# Redesigning a minibinder against an archaeal rubredoxin

The starting design was an 84-residue helical minibinder, and its target was a rubredoxin from unclassified archaea.

Target sequence: MVLYQCQNCGYVSDYAVTVCPKCGSKNIKKFSGKEEKLIKKSRKTNYLHMKLTRFLVKIKKYAENGVKENLDPACVKIFKEVEHNCYESYQKIVAELQTHMKGKKWG

Starting binder sequence: MSEKEKKRFIKRVEKMQERLQKAVELKKGLLDAFAKSVVSYGESNIKSAFYHIRNSIKSPKEAEKYLKDLKMRVETAIDFVLSQ

Computed backbone of the complex, before any changes:
């Protein structure tokens, strides 16, 4: 299984193409064996990151609701800490995946 | 693969496409540039899958393996869109 990339738009194909199906460019390059292995290996990691973004948003919403309930300061403190940790983790994931897109760990 | 087998696998890809489209519609107006590039990734993989099933995949066993990997790539996009 060999990967190809459109040099105009970055589309990655699992099969040989002469014309990019996304943008119509004919400027298609075949990935090296090392690049191909890295992209394929990264797919599971990228999936897990994005699954976490969805879970972190749900957890953060529960924490926000807990702050609004305002039962006592100890509970509010815990909920605010969870809310912050979810936000921070979410931002770290997005930043990491932006580097994956630029560093050929995305396809 | 037979045309009947191809149609069966194509229908599964269409369901994945529907899931992505529904997620994007639900979050319409909330997608920044990075999120839009993630949607484009999902859409590009779906388009490639339609072609690959029709023209390149030789057996149902190969198709199943490919669809398992495709589902992971499409869900990567869906999950991020839904996190918006």
């Amino acid at each position: 299984m060999v990967l190809y990339q459109c040099q105009n738009c970055g589309y990655v194909s699992d099969y040989a193409v002469t014309v990019c199906p996304k943008c119509g460019s004919k400027n298609i390059k075949k990935f090296s064996g090392k690049e191909e292995k890295l992209i394929k290996k990264s797919r599971k990691t990228n999936y897990l990151h994005m699954k976490l973004t969805r879970f972190l948003v749900k957890i953060k919403k529960y924490a926000e609701n807990g702050v609004k309930e305002n039962l006592d300061p100890a509970c509010v403190k815990i909920f605010k800490e969870v809310e912050h940790n979810c936000y921070e983790s979410y931002q770290k994931i997005v930043a990491e995946l932006q580097t994956h897109m630029k560093g050929k760990k995305w396809g | 693969m037979s045309e009947k087998e191809k149609k069966r696998f194509i229908k599964r890809v269409e369901k994945m496409q529907e899931r992505l489209q529904k997620a994007v519609e639900l979050k319409k107006g909330l997608l920044d540039a990075f999120a839009k590039s993630v949607v484009s990734y999902g859409e590009s993989n779906i388009k490639s899958a339609f072609y690959h099933i029709r023209n390149s995949i030789k057996s149902p066993k190969e198709a199943e393996k490919y669809l398992k990997d495709l589902k992971m790539r499409v869900e990567t996009a869906i999950d991020f869109v839904l996190s918006q």

The binder's second helix rested Phe34 and Val38 on a hydrophobic patch around target Met50, then ran past the target's strands and loops at Tyr11, Tyr15 and Pro21. Its third helix lay along the target helix running from Arg43 to Arg54 and ended beside target Tyr90.

Every structure and binding outcome described here was computed, not measured. Each step altered the best design so far, called the parent.

## Around target Tyr15, Arg43 and Met50

What Y51H and D69E produced in the first step was essentially unaltered predicted binding. Binder His51 kept the tyrosine's packing on target Tyr15 and added a hydrogen bond to it, while Glu69 lost the aspartate's salt bridge to target Arg43. The effects may have cancelled, or both may have been small. The parent was kept.

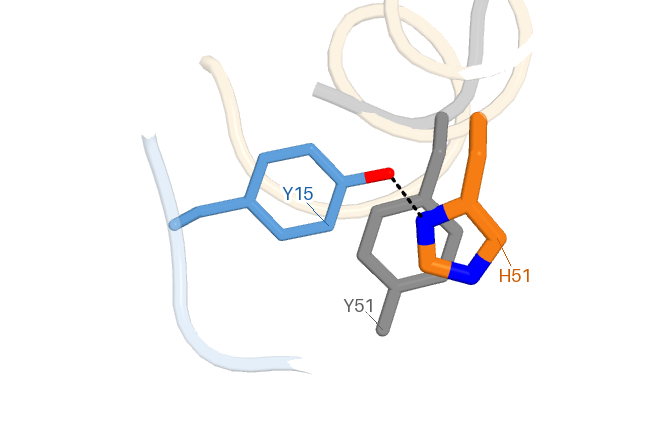
Y51H beside target Tyr15, with the old side chain gray, the new one orange and target residues blue, as in all the close-ups. Each close-up shows one of several predicted models, with close polar atoms joined by dashes; the text counts only contacts that most of the models share.

The binder carrying R73E and L82Y was predicted to underperform the parent. Binder Arg73 had formed a salt bridge with target Asp14, despite lying near the like-charged target Arg43. Glutamate lost that bridge and only grazed Arg43. Since Tyr82 packed on target Arg54 as leucine had, the charge reversal seemed the likelier cause.

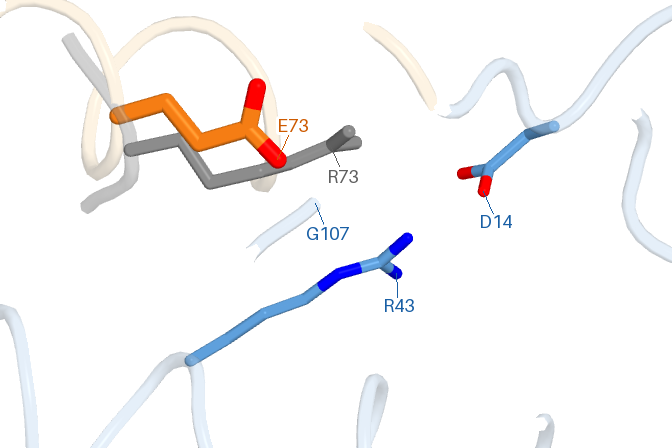
R73E with target Asp14, Arg43 and Gly107.

Next came S56N and F80Y. They helped predicted binding, and this design became the parent. Binder position 56 only brushed target Tyr15 with either side chain, and Tyr80 sat on target Met50, Thr53 and Val94 just as phenylalanine had. The contacts did not explain the gain.

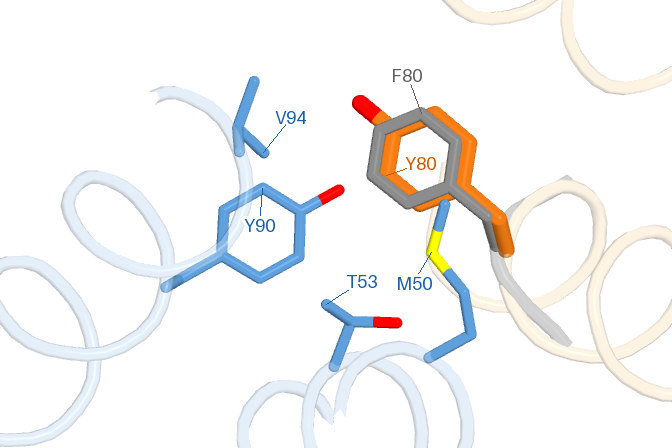
F80Y among target Met50, Thr53, Tyr90 and Val94.

The modelled effect of S48T, R73Q and D79N on binding was detrimental. Binder Thr48 preserved serine's hydrogen bond to target Tyr11. Gln73 exchanged the bridge to target Asp14 for a hydrogen bond to the backbone of target Gly107. Asn79 gave up salt bridges to target Lys51 and Arg54, though it hydrogen-bonded to the latter. Either loss of charge pairing could have mattered.

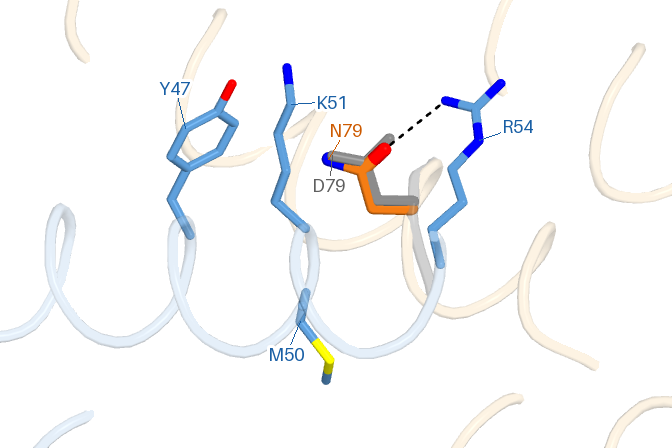
D79N with target Tyr47, Met50, Lys51 and Arg54.

What Y51W and R73I produced was much weaker predicted binding. The variant could not be placed reliably on the target, so its contacts were unknown. Isoleucine could not reproduce binder Arg73's pairing with target Asp14, and tryptophan might have been too bulky where binder Tyr51 had met target Tyr15.

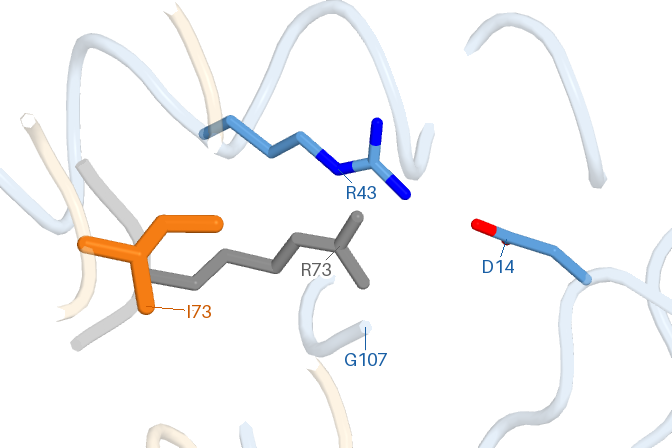
R73I with target Asp14, Arg43 and Gly107.

With F34R and E75R, the binder was expected to bind less well than the parent. Binder Phe34 had nestled among target Met50, Val94, Leu97, Gln98 and Met101. Arginine hydrogen-bonded to Gln98 but left Met50, Val94 and Leu97, and brought its charge near target Lys102. Binder Arg75 still packed on target Tyr47, so the lost hydrophobic packing was the more plausible cost.

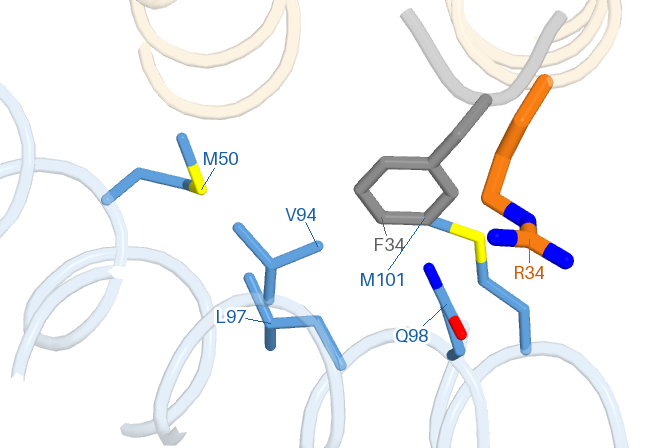
F34R against target Met50, Val94, Leu97, Gln98 and Met101.

The following step tried Y66Q and D69M. They badly hurt predicted binding. Binder Gln66 gained a hydrogen bond to target Tyr15, and Met69 lay against target Arg43 without aspartate's salt bridge. Elsewhere, binder Phe34 left target Val94 and binder Ser48 lost its bond to target Tyr11, suggesting a wider shift that the new contacts did not repay.

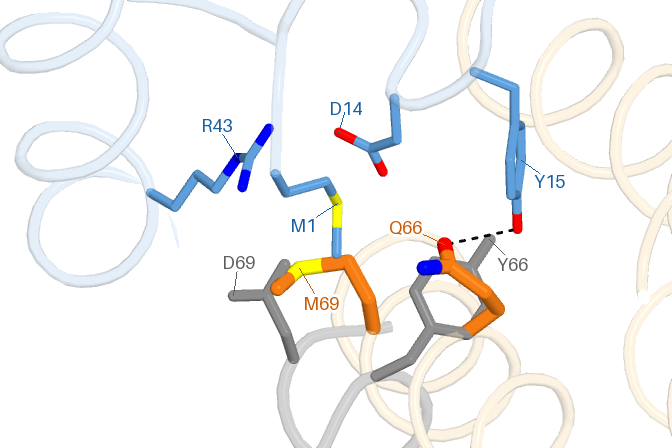
Y66Q and D69M with target Met1, Asp14, Tyr15 and Arg43.

The computed effect of T76N and Y80H on binding was unfavorable. Binder Asn76 retained threonine's contacts with target Met50 and Trp106, but His80 kept only Met50, losing target Thr53 and Val94. A smaller, more polar ring probably covered this largely nonpolar surface less well.

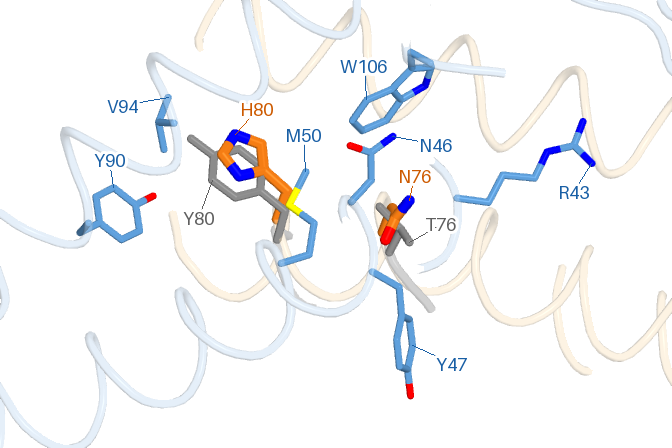
T76N and Y80H with target Arg43, Asn46, Tyr47, Met50, Tyr90, Val94 and Trp106.

## The target's basic helix and the loops beside it

What D32S, D69S and D79N produced was tighter predicted binding, and all were carried into a new parent. Binder position 32 made no consistent target contact before or after. Ser69 lost the bridge to target Arg43, while Asn79 stayed packed on target Met50, Lys51 and Arg54, hydrogen-bonding to Arg54 in place of the salt bridges. Binder Tyr66 gained packing on target Asp14, and the backbone of binder Ser83 bonded to target Tyr90. No single change could be credited, but those salt bridges appeared dispensable.

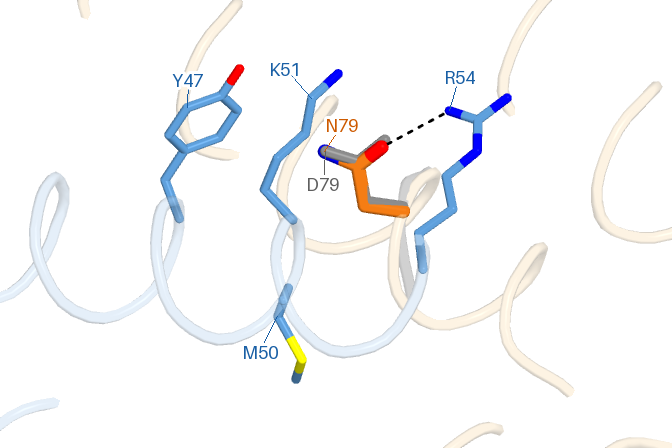
D79N beside target Tyr47, Met50, Lys51 and Arg54.

The binder carrying S69Y, E75S and N79L was predicted to fall far short of the parent. Binder Tyr69 hardly reached target Arg43, and Ser75 remained on target Tyr47. Leu79 added packing on Tyr47 but could not hydrogen-bond to target Arg54. Binder Phe34 and Val38 also came off target Met50, so the damage may have extended to the second helix.

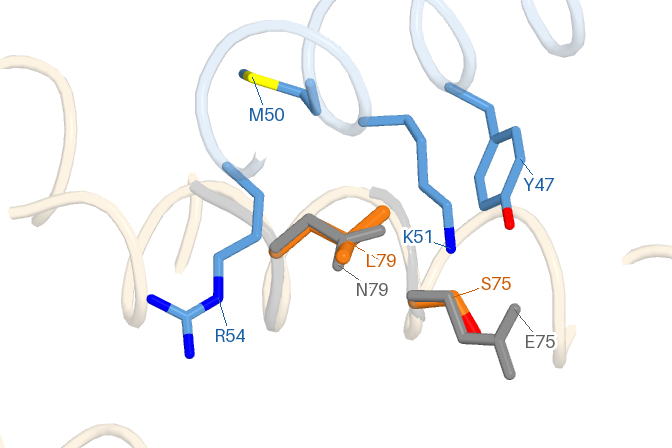
N79L and E75S with target Tyr47, Met50, Lys51 and Arg54.

Then came S37K and S48A. They made no appreciable difference to predicted binding, and the parent stayed. Binder Lys37 leaned on target Met101 as serine had. Ala48 lost the hydrogen bond to target Tyr11 but kept a backbone bond to target Tyr15 and packed against it, suggesting that the serine hydroxyl was not essential.

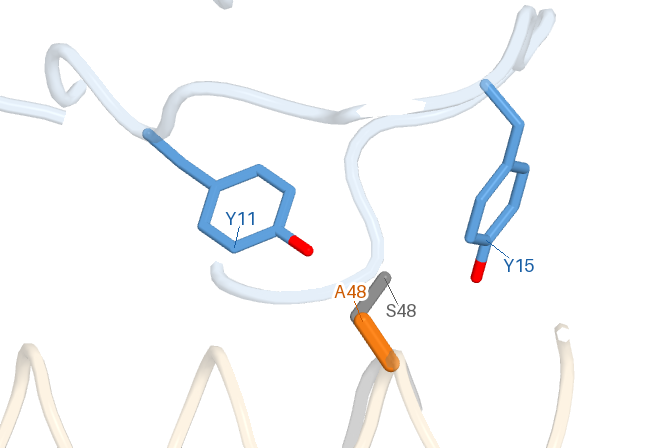
S48A with target Tyr11 and Tyr15.

The predicted effect of S40E, S44W and R73E on binding was severely detrimental. No trustworthy binding arrangement emerged. In the parent, binder Ser40 had hydrogen-bonded to target Lys22 and binder Ser44 had packed on target Tyr11, where tryptophan may not have fitted. Glu73 again removed the positive partner for target Asp14.

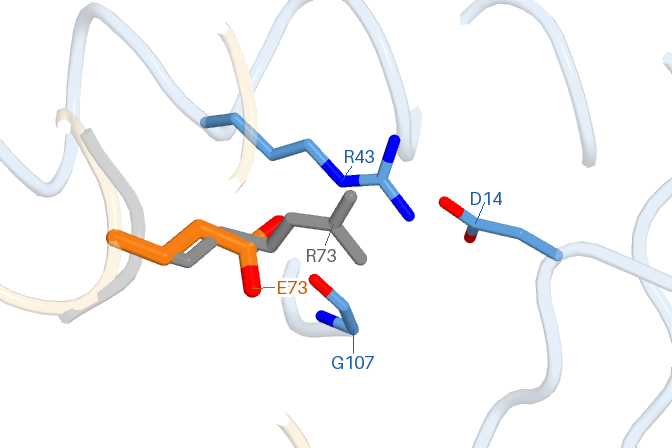
R73E with target Asp14, Arg43 and Gly107, the variant laid onto the parent's pose.

What S48A and N56S produced was stronger predicted binding, making this the parent. Binder Ala48 lost serine's hydrogen bonds to target Tyr11 and Tyr15 and sat at the edge of the interface, while the restored Ser56 packed on Tyr15. Binder Tyr41 gained packing on Tyr11 and a bond to the backbone of target Val12, and binder Ser44 reached target Pro21, although some packing on target Met50, Val94 and Met101 was lost. The small side chains may have let the helix reseat. S48A had brought no net gain alongside S37K, so its value may have depended on its companion.

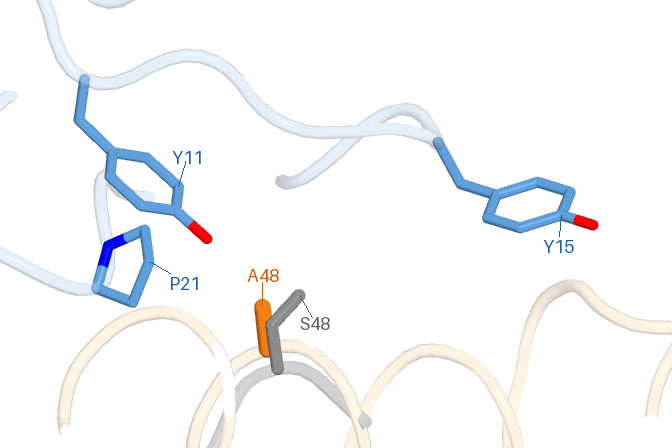
S48A near target Tyr11, Tyr15 and Pro21.

## The target's strands and the surface near Tyr90

With N45T and E62D, the binder was expected to underperform the parent. Binder Thr45 kept asparagine's hydrogen bond to target Tyr11 but not its packing. Binder Glu62 had packed on and hydrogen-bonded to target Tyr15, whereas Asp62 made no lasting contact. Both replacements probably lacked the necessary reach.

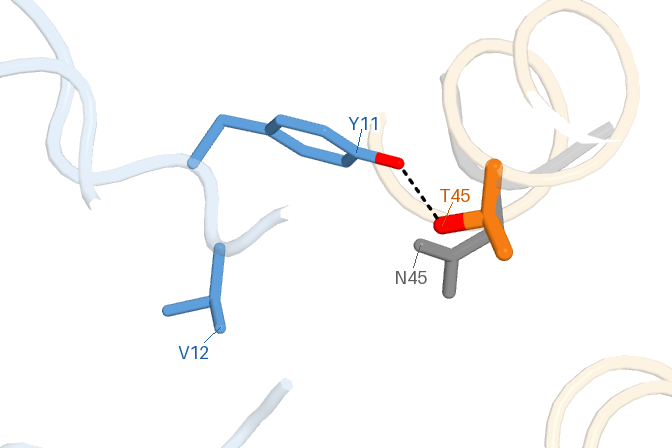
N45T with target Tyr11 and Val12.

The next step combined S56L and S83Y. They greatly weakened predicted binding. Binder Leu56 still touched target Tyr15. Binder Ser83 had hydrogen-bonded to target Thr53 and Tyr90, but tyrosine abandoned both and lay on target Arg54, Val57 and Lys58. The ring was probably too large for the polar niche that serine had occupied.

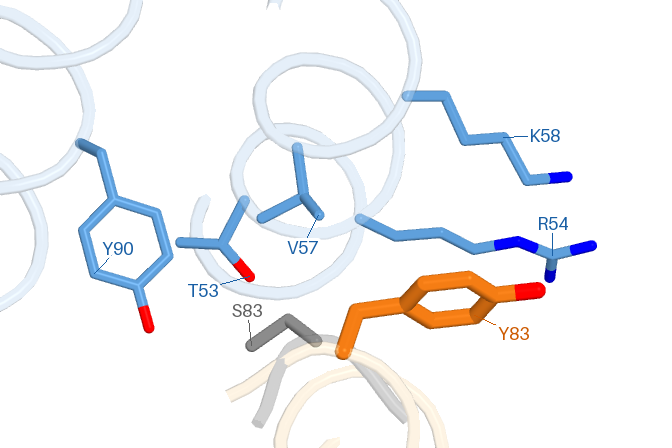
S83Y with target Thr53, Arg54, Val57, Lys58 and Tyr90.

The modelled effect of I57T and Q84N on binding was strongly unfavorable. Binder Asn84 preserved the hydrogen bond to target Tyr90, but Thr57 lost isoleucine's packing on target Tyr15. Binder Phe34 also slipped off target Met50 and Leu97, and binder Tyr41 off target Tyr11. The hydrophobic loop residue may have helped hold the whole arrangement in place.

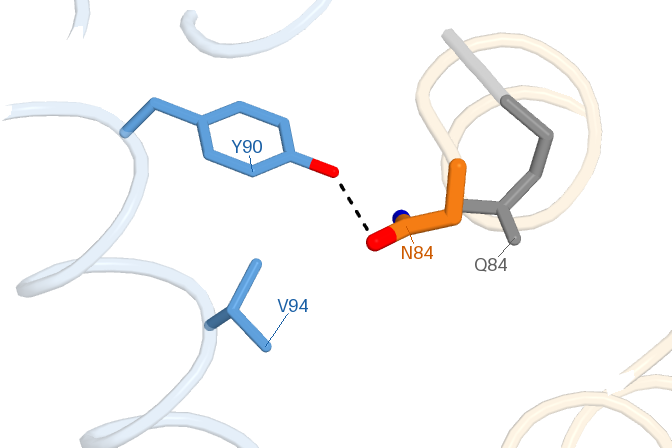
Q84N with target Tyr90 and Val94.

What S37F and N79Q produced was weaker predicted binding. Binder Phe37 packed on target Met101, which serine had only skimmed, but its neighbor Val38 lost target Trp106. The longer binder Gln79 still hydrogen-bonded to target Arg54 without packing against it. These modest exchanges did not clearly explain the decline.

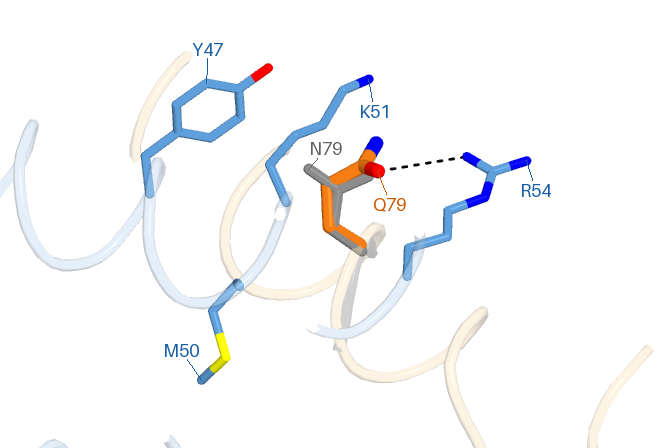
N79Q with target Tyr47, Met50, Lys51 and Arg54.

The binder carrying Y41F and N45T was predicted to perform far below the parent. Binder Phe41 stayed on target Tyr11 and Trp106 and reached target Gly10, Lys22 and Met101, but the hydrogen bond to the backbone of target Val12 was gone. Binder Thr45 scarcely met Tyr11, and binder His52 lost its bond to target Ser13. Extra packing apparently could not replace these polar contacts along the strand.

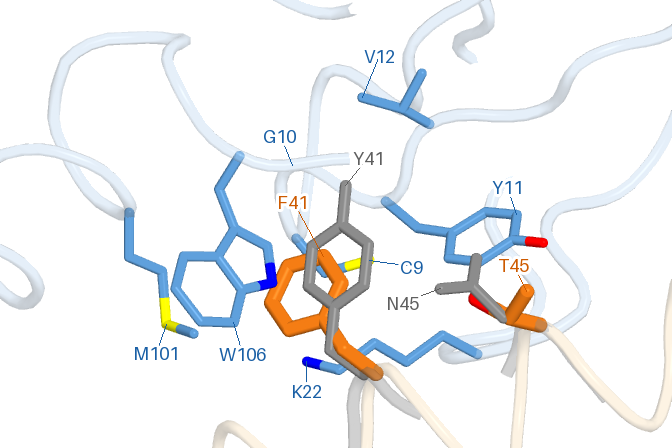
Y41F and N45T with target Cys9, Gly10, Tyr11, Val12, Lys22, Met101 and Trp106.

Then came N79D and Y80M. They hurt predicted binding. Binder Asp79 recovered the salt bridges to target Lys51 and Arg54, while Met80 held target Met50 but lost target Val94, as histidine had. Binder Tyr41 also let go of target Tyr11 and Val12. The restored bridges did not rescue the pair, consistent with a preference for a full-sized aromatic ring at position 80.

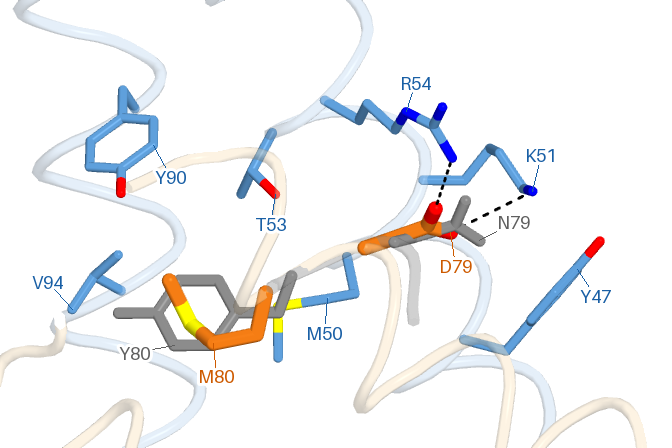
N79D and Y80M with target Tyr47, Met50, Lys51, Thr53, Arg54, Tyr90 and Val94.

## What the target asks of a binder

The best design was the parent formed by S48A and N56S. It differed from the start by D32S, S48A, D69S, D79N and F80Y, had a confidently modelled interface, and was predicted to bind far better.

Final binder sequence: MSEKEKKRFIKRVEKMQERLQKAVELKKGLLSAFAKSVVSYGESNIKAAFYHIRNSIKSPKEAEKYLKSLKMRVETAINYVLSQ

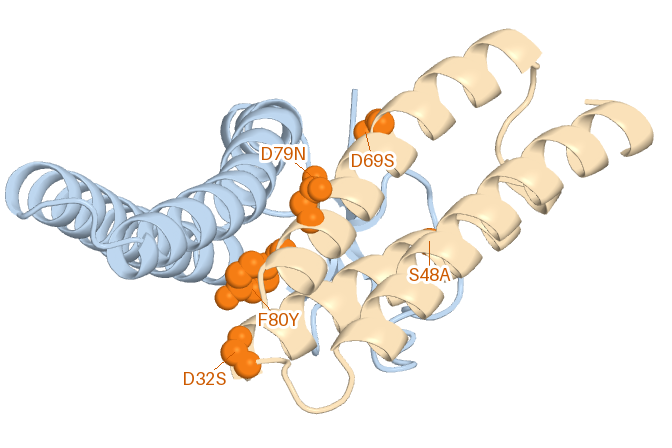
The whole final complex, with the target pale blue, the binder pale orange and side chains that differ from the start as orange spheres.

Because changes always came in groups, preferences at single positions remained inferences. The predictions favored aromatic binder residues on the hydrophobic surface around target Met50: Phe34 reaching toward Leu97 and Met101, and Tyr80 toward Val94. Along the target's strand, they favored binder Tyr41 bonding to the Val12 backbone and binder Asn45 bonding to Tyr11, with small residues at binder positions 44 and 48. Target Tyr15 was best served by the binder's hydrophobic Ile57 and long, polar Glu62.

On the third helix, the predictions favored binder Arg73 opposite target Asp14, since every variant replacing it fared worse. A small hydroxyl-bearing residue at binder position 83 suited target Thr53 and Tyr90. The target's Arg43, Lys51 and Arg54 did not require acidic partners, and the neutral binder Ser69 and Asn79 served in the best design.

The predictions argued against charge at binder position 34, bulk at 44 or 83, smaller or more polar replacements at 57, and giving up the hydrogen bonds at 41, 62 and 83 or the aromatic ring at 80.